The target is a thioesterase from Litoribrevibacter.

Target sequence: MHIYRTQVTDQDLDHNHHVNNVVYIQWMQNAAEDHGQTAGIIELSDKDNGTWFVREHNIVYKQPAMPGDEVMIETWIENIKGFQSLRKYEIKRTSDQVLLASAYTNWVYVDKDQGKPKKIPAEFKNMFNCPA

Starting minibinder: MSRLERDLARLDRAFDELRRAGRESPETLAEIEARLERNRRIIRDGYEILEVLIEAQRRRGLKTAEQRFRPPKPEDGEVQITFEIRIFAADDDQ

Predicted structure:
Amino acid sequence: MHIYRTQVTDQDLDHNHHVNNVVYIQWMQNAAEDHGQTAGIIELSDKDNGTWFVREHNIVYKQPAMPGDEVMIETWIENIKGFQSLRKYEIKRTSDQVLLASAYTNWVYVDKDQGKPKKIPAEFKNMFNCPA
Amino acid sequence: MSRLERDLARLDRAFDELRRAGRESPETLAEIEARLERNRRIIRDGYEILEVLIEAQRRRGLKTAEQRFRPPKPEDGEVQITFEIRIFAADDDQ
């Protein structure tokens, strides 16, 4: 499990002082990229001439984030099947551990030149499962 | 009619069904209206999010033909958004 931390800023708010729902998606993308960078997946993907595209995002909004909240995104790879990887997320407020949203992303591994799916290298499974 | 307008109209019709069943629902009319407005906002935000996702994938070099967004349903109780991106249809259009 990978942990990404961020804080709600004024730029995240709409004109009604609510956190814009777009911001949750940006947090998911940042958390996934941070995990991939930290685990060495991005570097190895470049060497394999592969890149990652989103096939599907799903998010369930449970509680609103508030101005000034510190937010913790817990994310992990639940499974890898062929050219697809299922990533899950739990977005929590750090102060009281309230679950703000839950989500998943279906990532597809794609050859950069051909633009077609290619098999996720077997070593990626171990790299995502490394202990924190 | 745009996709946004169709999704909002579908949501409004679903909430009309919910209002008609009001004696069987634990929600007050005020709570139903607040939930409707929250869902309408989520649908509008969903089309904005879809544009952001498309742009991010174009920067990674993906040529896509279709992107889809599935709006929340009033019966779900919780608000969900699903985005589906077809990453291979661009090759079929050549």
């Amino acid at each position: 499990m990978h942990i990404y931390r961020t804080q709600v800023t004024d730029q995240d708010l709409d004109h009604n002082h609510h956190v814009n729902n777009v911001v949750y998606i940006q947090w998911m993308q940042n958390a996934a990229e941070d995990h991939g960078q930290t685990a060495g997946i991005i570097e190895l993907s470049d060497k394999d001439n592969g890149t990652w595209f989103v096939r599907e995002h799903n998010i369930v909004y449970k509680q609103p984030a508030m101005p000034g909240d510190e937010v913790m995104i817990e994310t992990w790879i639940e499974n890898i099947k062929g050219f697809q990887s299922l990533r899950k997320y739990e977005i929590k407020r750090t102060s009281d551990q309230v679950l703000l949203a839950s989500a998943y992303t279906n990532w597809v591994y794609v050859d950069k030149d051909q633009g077609k799916p290619k098999k996720i290298p077997a070593e990626f499974k171990n790299m995502f499962n490394c202990p924190a | 009619m745009s996709r946004l307008e169709r999704d909002l109209a579908r949501l409004d019709r679903a909430f009309d069904e919910l209002r008609r069943a009001g004696r069987e629902s634990p929600e007050t009319l005020a709570e139903i209206e607040a939930r409707l407005e929250r869902n309408r906002r989520i649908i509008r935000d969903g089309y904005e999010i879809l544009e952001v996702l498309i742009e991010a994938q174009r920067r990674r070099g993906l040529k896509t033909a279709e992107q889809r967004f599935r709006p929340p349903k009033p019966e779900d109780g919780e608000v969900q958004i699903t985005f589906e991106i077809r990453i291979f249809a661009a090759d079929d259009d050549q």

Every structure and binding outcome here comes from computation, and none has been measured.

## Trial 1: Gly61 and Glu84

With p.Gly61Ala and p.Glu84Met, predicted affinity declines from the reference, meaning the best design so far, here the starting one. The binder's loop Gly61 only grazes target Phe53, as Glu84 on strand 2 does target Arg55. The variant cannot be placed reliably, so its contacts offer no explanation. Neither replacement is kept.

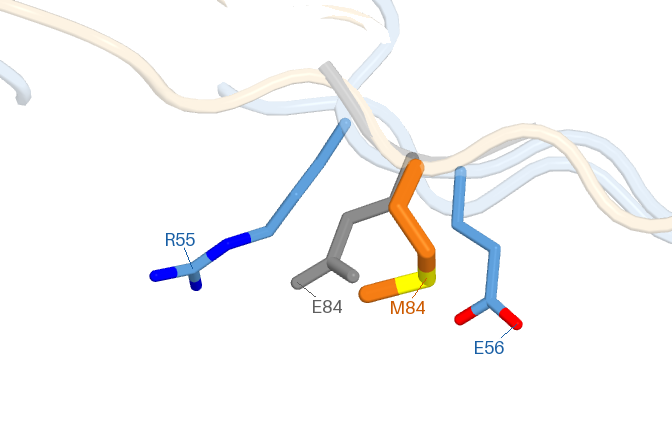
Binder p.Glu84Met, with the old side chain gray and the new one orange, beside target Arg55 and Glu56 in blue. Only one of the repeated predictions is pictured each time, with dashes for its possible hydrogen bonds; some don't hold up in repeat predictions, and the text doesn't count them.

## Trial 2: Ile81 and Ile87

The p.Ile81Val and p.Ile87Phe variant comes out far ahead in modelled affinity. On strand 2, binder Val81 gives up isoleucine's packing against target Tyr61, but keeps the backbone pairing with Ile59 and adds a backbone hydrogen bond to Asn58. In the following loop, Phe87 retains contact with target Phe53 and Val108 and also reaches Val110.

The larger ring plausibly covers this hydrophobic patch better, though neither replacement can be credited separately. Both are carried forward, despite losses elsewhere that include binder Arg70's salt bridge to target Glu56.

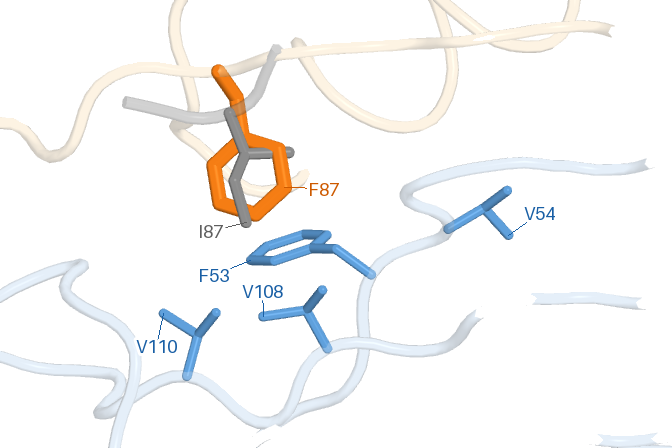
Binder p.Ile87Phe with target Phe53, Val54, Val108 and Val110.

## Trial 3: Arg60 and Asp92

Predicted binding goes down with p.Arg60Val and p.Asp92Glu. Binder Arg60, on helix 2, lies against target Phe53 and hydrogen-bonds to the backbone of Trp52. Valine keeps the packing but has no side-chain donor. Loop residue 92 makes no lasting contact in either form, so the missing bond is the likelier cause. The reference stands.

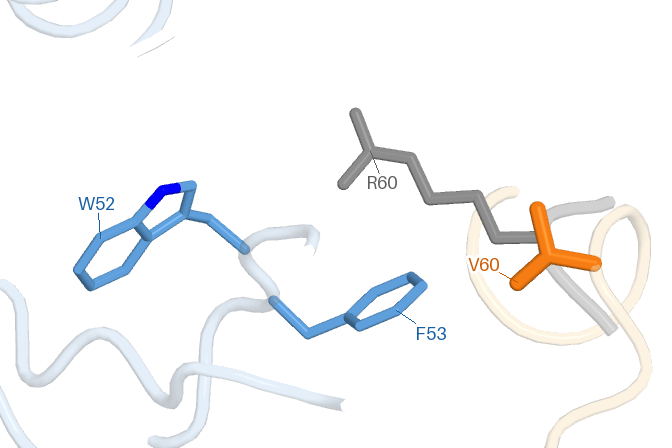
Binder p.Arg60Val with target Trp52 and Phe53.

## Trial 4: Leu62

Per the model, p.Leu62Phe probably impairs recognition of the target. The binder's loop leucine rests on target Phe53, while phenylalanine also reaches Val110 and Gly115. These added contacts do not explain the decline, although the rigid ring may be harder to accommodate. Leucine stays.

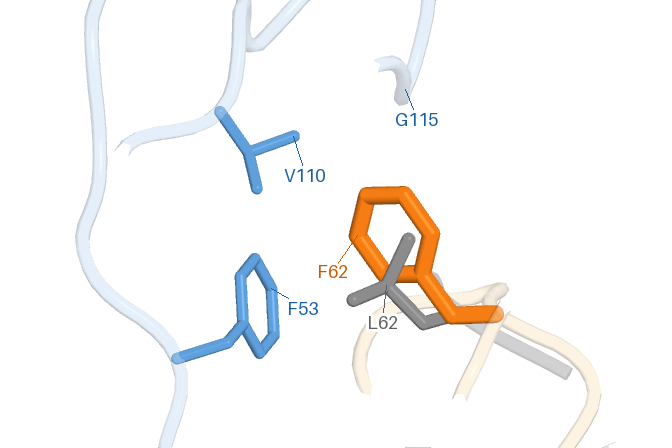
Binder p.Leu62Phe with target Phe53, Val110 and Gly115.

## Trial 5: Arg38 and Phe83

For p.Arg38His with p.Phe83His, computed binding deteriorates relative to the reference. Binder residue 38, on helix 2, only skims the target either way. Phe83, on strand 2, packs against target His57 and pairs with its backbone, whereas histidine hardly reaches it. The binder shifts, and its Phe87 leaves target Val108 and Val110. A smaller, more polar ring at 83 may seat the strand less well. Both replacements are dropped.

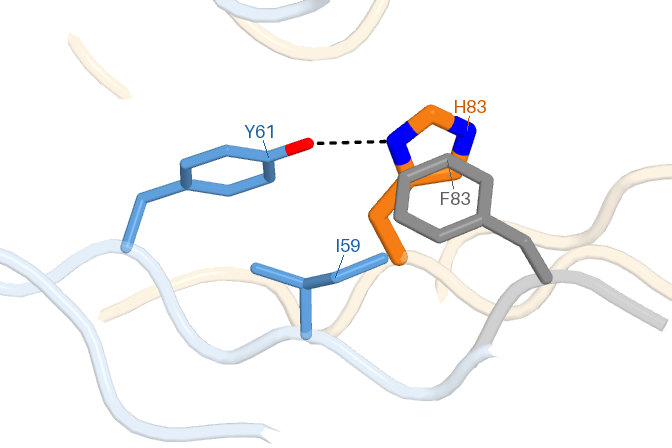
Binder p.Phe83His with target Ile59 and Tyr61, the old binder superposed on the new pose.

## Trial 6: Val81 and Arg86

Together, p.Val81Ser and p.Arg86Tyr bring a steep decline in predicted affinity. On strand 2, Ser81 still pairs with target Ile59 but loses the bond to Asn58, and nearby binder Val79 stops packing against target Tyr61. Tyr86 removes a positive charge near target Arg55 but makes little contact. The strand may need a nonpolar side chain at 81, though tyrosine could share the blame. The reference is unchanged.

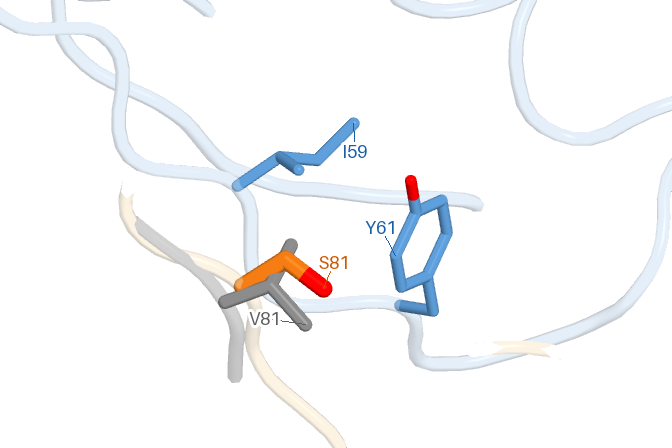
Binder p.Val81Ser with target Ile59 and Tyr61.

## Trial 7: Ile54 and Glu78

Set against the reference, the p.Ile54Val and p.Glu78Asp variant comes out ahead in expected affinity. Binder residue 54, on helix 2, has no persistent target contact before or after. In the loop before strand 2, Asp78 lies against target Val60 and forms a salt bridge with Lys62, just as glutamate does. The shorter acid suffices, but the contacts leave the gain unexplained. Both replacements join the reference.

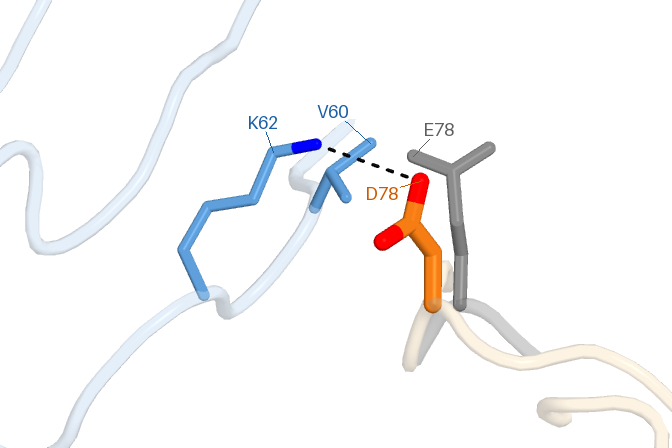
Binder p.Glu78Asp with target Val60 and Lys62.

## Trial 8: Gln80

With p.Gln80His, modelled binding goes down. On binder strand 2, histidine preserves glutamine's packing against target Asn58 and Val60 and even adds a hydrogen bond to Asn58. The contacts give no reason for the loss, a reminder that an extra hydrogen bond need not help. Glutamine is retained.

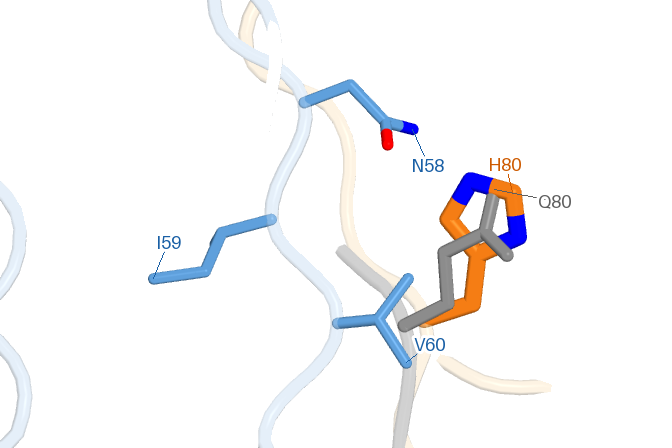
Binder p.Gln80His with target Asn58, Ile59 and Val60.

## Trial 9: Phe83

The model suggests that p.Phe83Ser severely impairs recognition. In the reference, binder Phe83 sits against target Ile25 and His57 while pairing with the His57 backbone. With serine, no dependable pose emerges. Serine could in principle make the same backbone bonds, so this lone replacement points to the ring as an anchor for the strand. Phenylalanine stays.

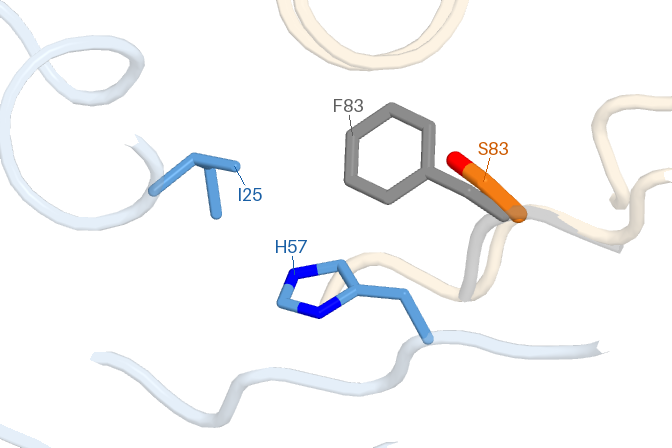
Binder p.Phe83Ser with target Ile25 and His57.

## Trial 10: Val81

For p.Val81Met, predicted binding persists essentially unchanged. Methionine maintains the strand pairing with target Ile59 and reaches Tyr61, while binder Phe87 loses contact with target Val108. These changes may offset each other, and position 81 appears to tolerate a longer nonpolar side chain. The reference keeps valine.

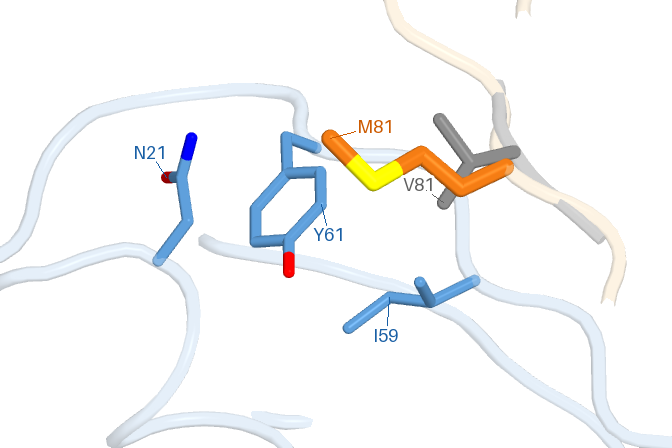
Binder p.Val81Met with target Asn21, Ile59 and Tyr61.

## Trial 11: Gln80 and Ile85

Combining p.Gln80Tyr and p.Ile85Leu gives a large decline in computed affinity. Binder Tyr80 keeps contact with target Val60 but not Asn58, and Leu85 loses the backbone pairing with target Arg55. Binder Val79 also stops packing against target Tyr61. Beta-branched isoleucine favors an extended strand more than leucine does, which may matter here, as may tyrosine's bulk. Neither is adopted.

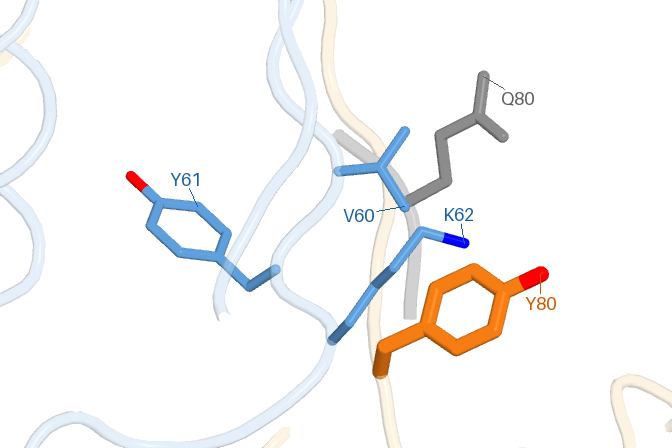
Binder p.Gln80Tyr with target Val60, Tyr61 and Lys62, the old binder superposed on the new pose.

## Trial 12: Asp78 and Thr82

The p.Asp78Val and p.Thr82His variant comes out far behind the reference in predicted affinity. Binder Val78 still touches target Val60 but cannot form the salt bridge to Lys62. On strand 2, His82 stays against target Glu56 but loses threonine's hydrogen bond to Asn58. Since the packing survives, either or both of these polar interactions probably matter. The pair is discarded.

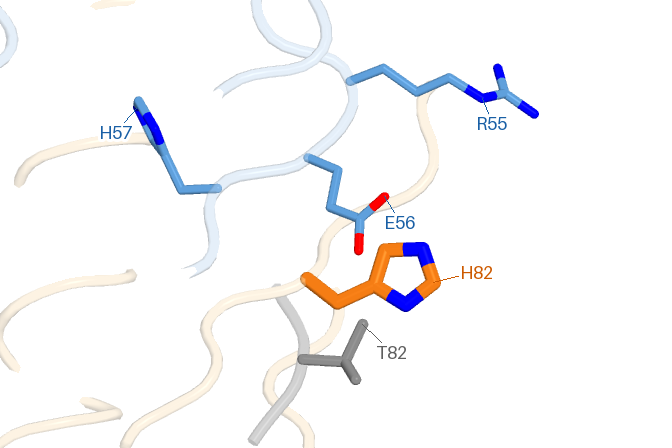
Binder p.Thr82His with target Arg55, Glu56 and His57, the old binder superposed on the new pose.

## Trial 13: Thr82 and Phe83

Expected binding goes down sharply with p.Thr82Asn and p.Phe83Asn. Binder Thr82 normally engages target Glu56 and Asn58, and Phe83 engages Ile25 and His57, but the variant has no trustworthy placement. Given the serine result, losing the ring could be enough, leaving the effect of Asn82 unknown. The reference stands.

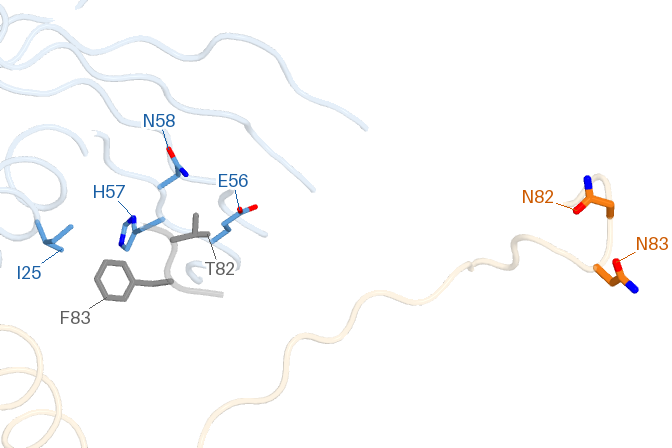
Binder p.Phe83Asn and p.Thr82Asn with target Ile25, Glu56, His57 and Asn58, the variant superposed on the earlier design's pose.

## Trial 14: Asp93

According to the model, p.Asp93Ala probably weakens recognition. Asp93, in the binder's tail, has no stable partner on the target, and alanine merely brushes the target's own Phe83. A negative charge is removed, but the contacts do not account for the result. Aspartate remains.

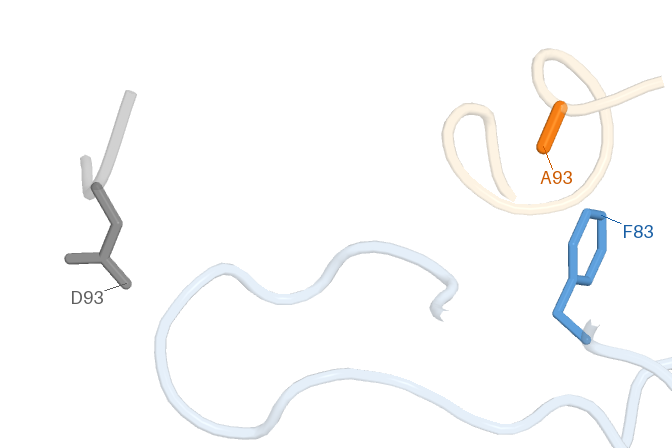
Binder p.Asp93Ala with target Phe83, the old binder superposed on the new pose.

## Trial 15: Arg41 and Leu62

With p.Arg41Leu and p.Leu62Lys, modelled binding deteriorates greatly. Binder Arg41, on helix 2, lies against target Asp14, whereas leucine only grazes Asn21. Binder Lys62 keeps the loop's contact with target Phe53 and adds a hydrogen bond to the Gly115 backbone. Removing a positive charge beside an acid could be costly, as could placing one on a hydrophobic patch. Neither replacement is kept.

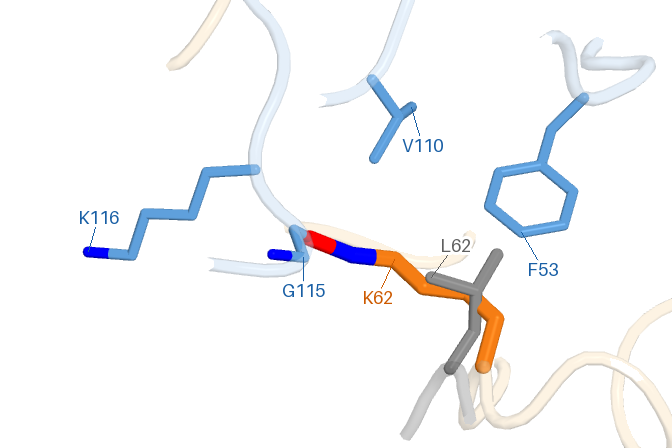
Binder p.Leu62Lys with target Phe53, Val110, Gly115 and Lys116.

## Trial 16: Arg86 and Phe87

The replacements p.Arg86Gln and p.Phe87Val produce a large drop in predicted affinity. Binder Gln86 removes both the like-charge approach to target Arg55 and the packing against it. Val87 only skims target Phe53 and Val54, where phenylalanine covers Phe53, Val108 and Val110. This fits a need for bulk at 87, although Arg86 may contribute too. The reference is unchanged.

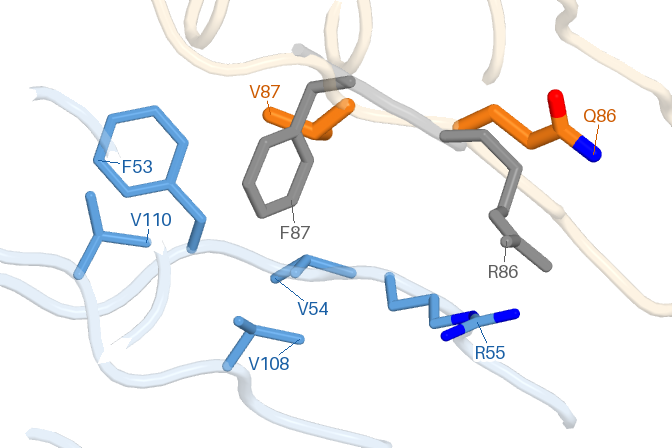
Binder p.Phe87Val and p.Arg86Gln with target Phe53, Val54, Arg55, Val108 and Val110.

## Trial 17: Val52

The computed affinity of the p.Val52Gln variant comes out ahead of the reference. Binder Val52, on helix 2, makes no sustained target contact, and glutamine just reaches target Val22. So light a touch hardly explains the gain, though glutamine generally suits a helix better than valine does. The replacement is kept.

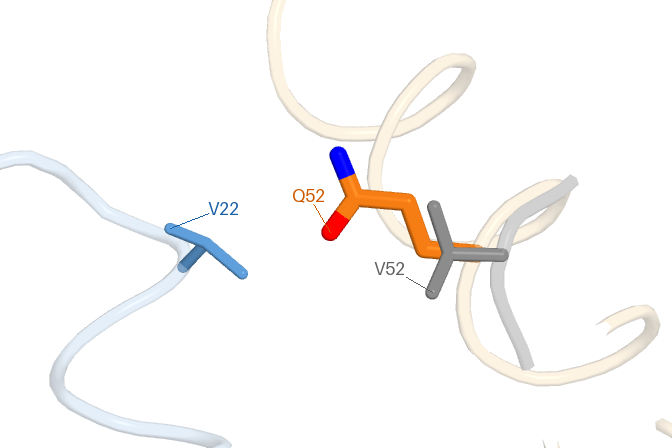
Binder p.Val52Gln with target Val22.

## What the target wants

The best design carries p.Val52Gln, p.Ile54Val, p.Glu78Asp, p.Ile81Val and p.Ile87Phe. It is predicted to bind far better than the start, with a confidently modelled interface.

Final sequence: MSRLERDLARLDRAFDELRRAGRESPETLAEIEARLERNRRIIRDGYEILEQLVEAQRRRGLKTAEQRFRPPKPEDGDVQVTFEIRFFAADDDQ

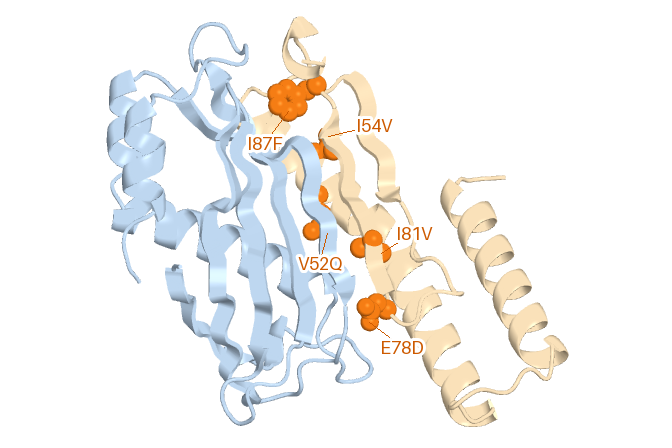
The final complex, with the target pale blue, the binder pale orange and side chains that differ from the start as orange spheres.

The predictions favor a binder strand whose residues 79, 81, 83 and 85 pair with the backbone of target Tyr61, Ile59, His57 and Arg55. The clearest side-chain preference is phenylalanine at 83, against target Ile25 and His57. Valine or methionine suits 81, and glutamine is preferred to histidine at 80. Paired replacements suggest, less firmly, an acid at 78 for target Lys62, threonine at 82 for target Asn58, and isoleucine at 85.

Around target Phe53, the favored binder has a large aromatic residue at 87, which in the final model lies against target Arg55 and Val108, along with leucine at 62 and a hydrogen-bonding arginine at 60. Helix 2 also sets Asp45 against target Asn21, Ile49 against Val22 and Ile25, and Gln57 against Phe53 and Val54, though these positions are untested.

The predictions argue against small or polar residues at binder position 83 and phenylalanine at 62. On paired evidence, they also discourage serine at 81, valine at 87, lysine at 62 and the loss of Arg41 or Arg86. Preserving strand pairing and hydrophobic fit appears a better guide than simply adding contacts.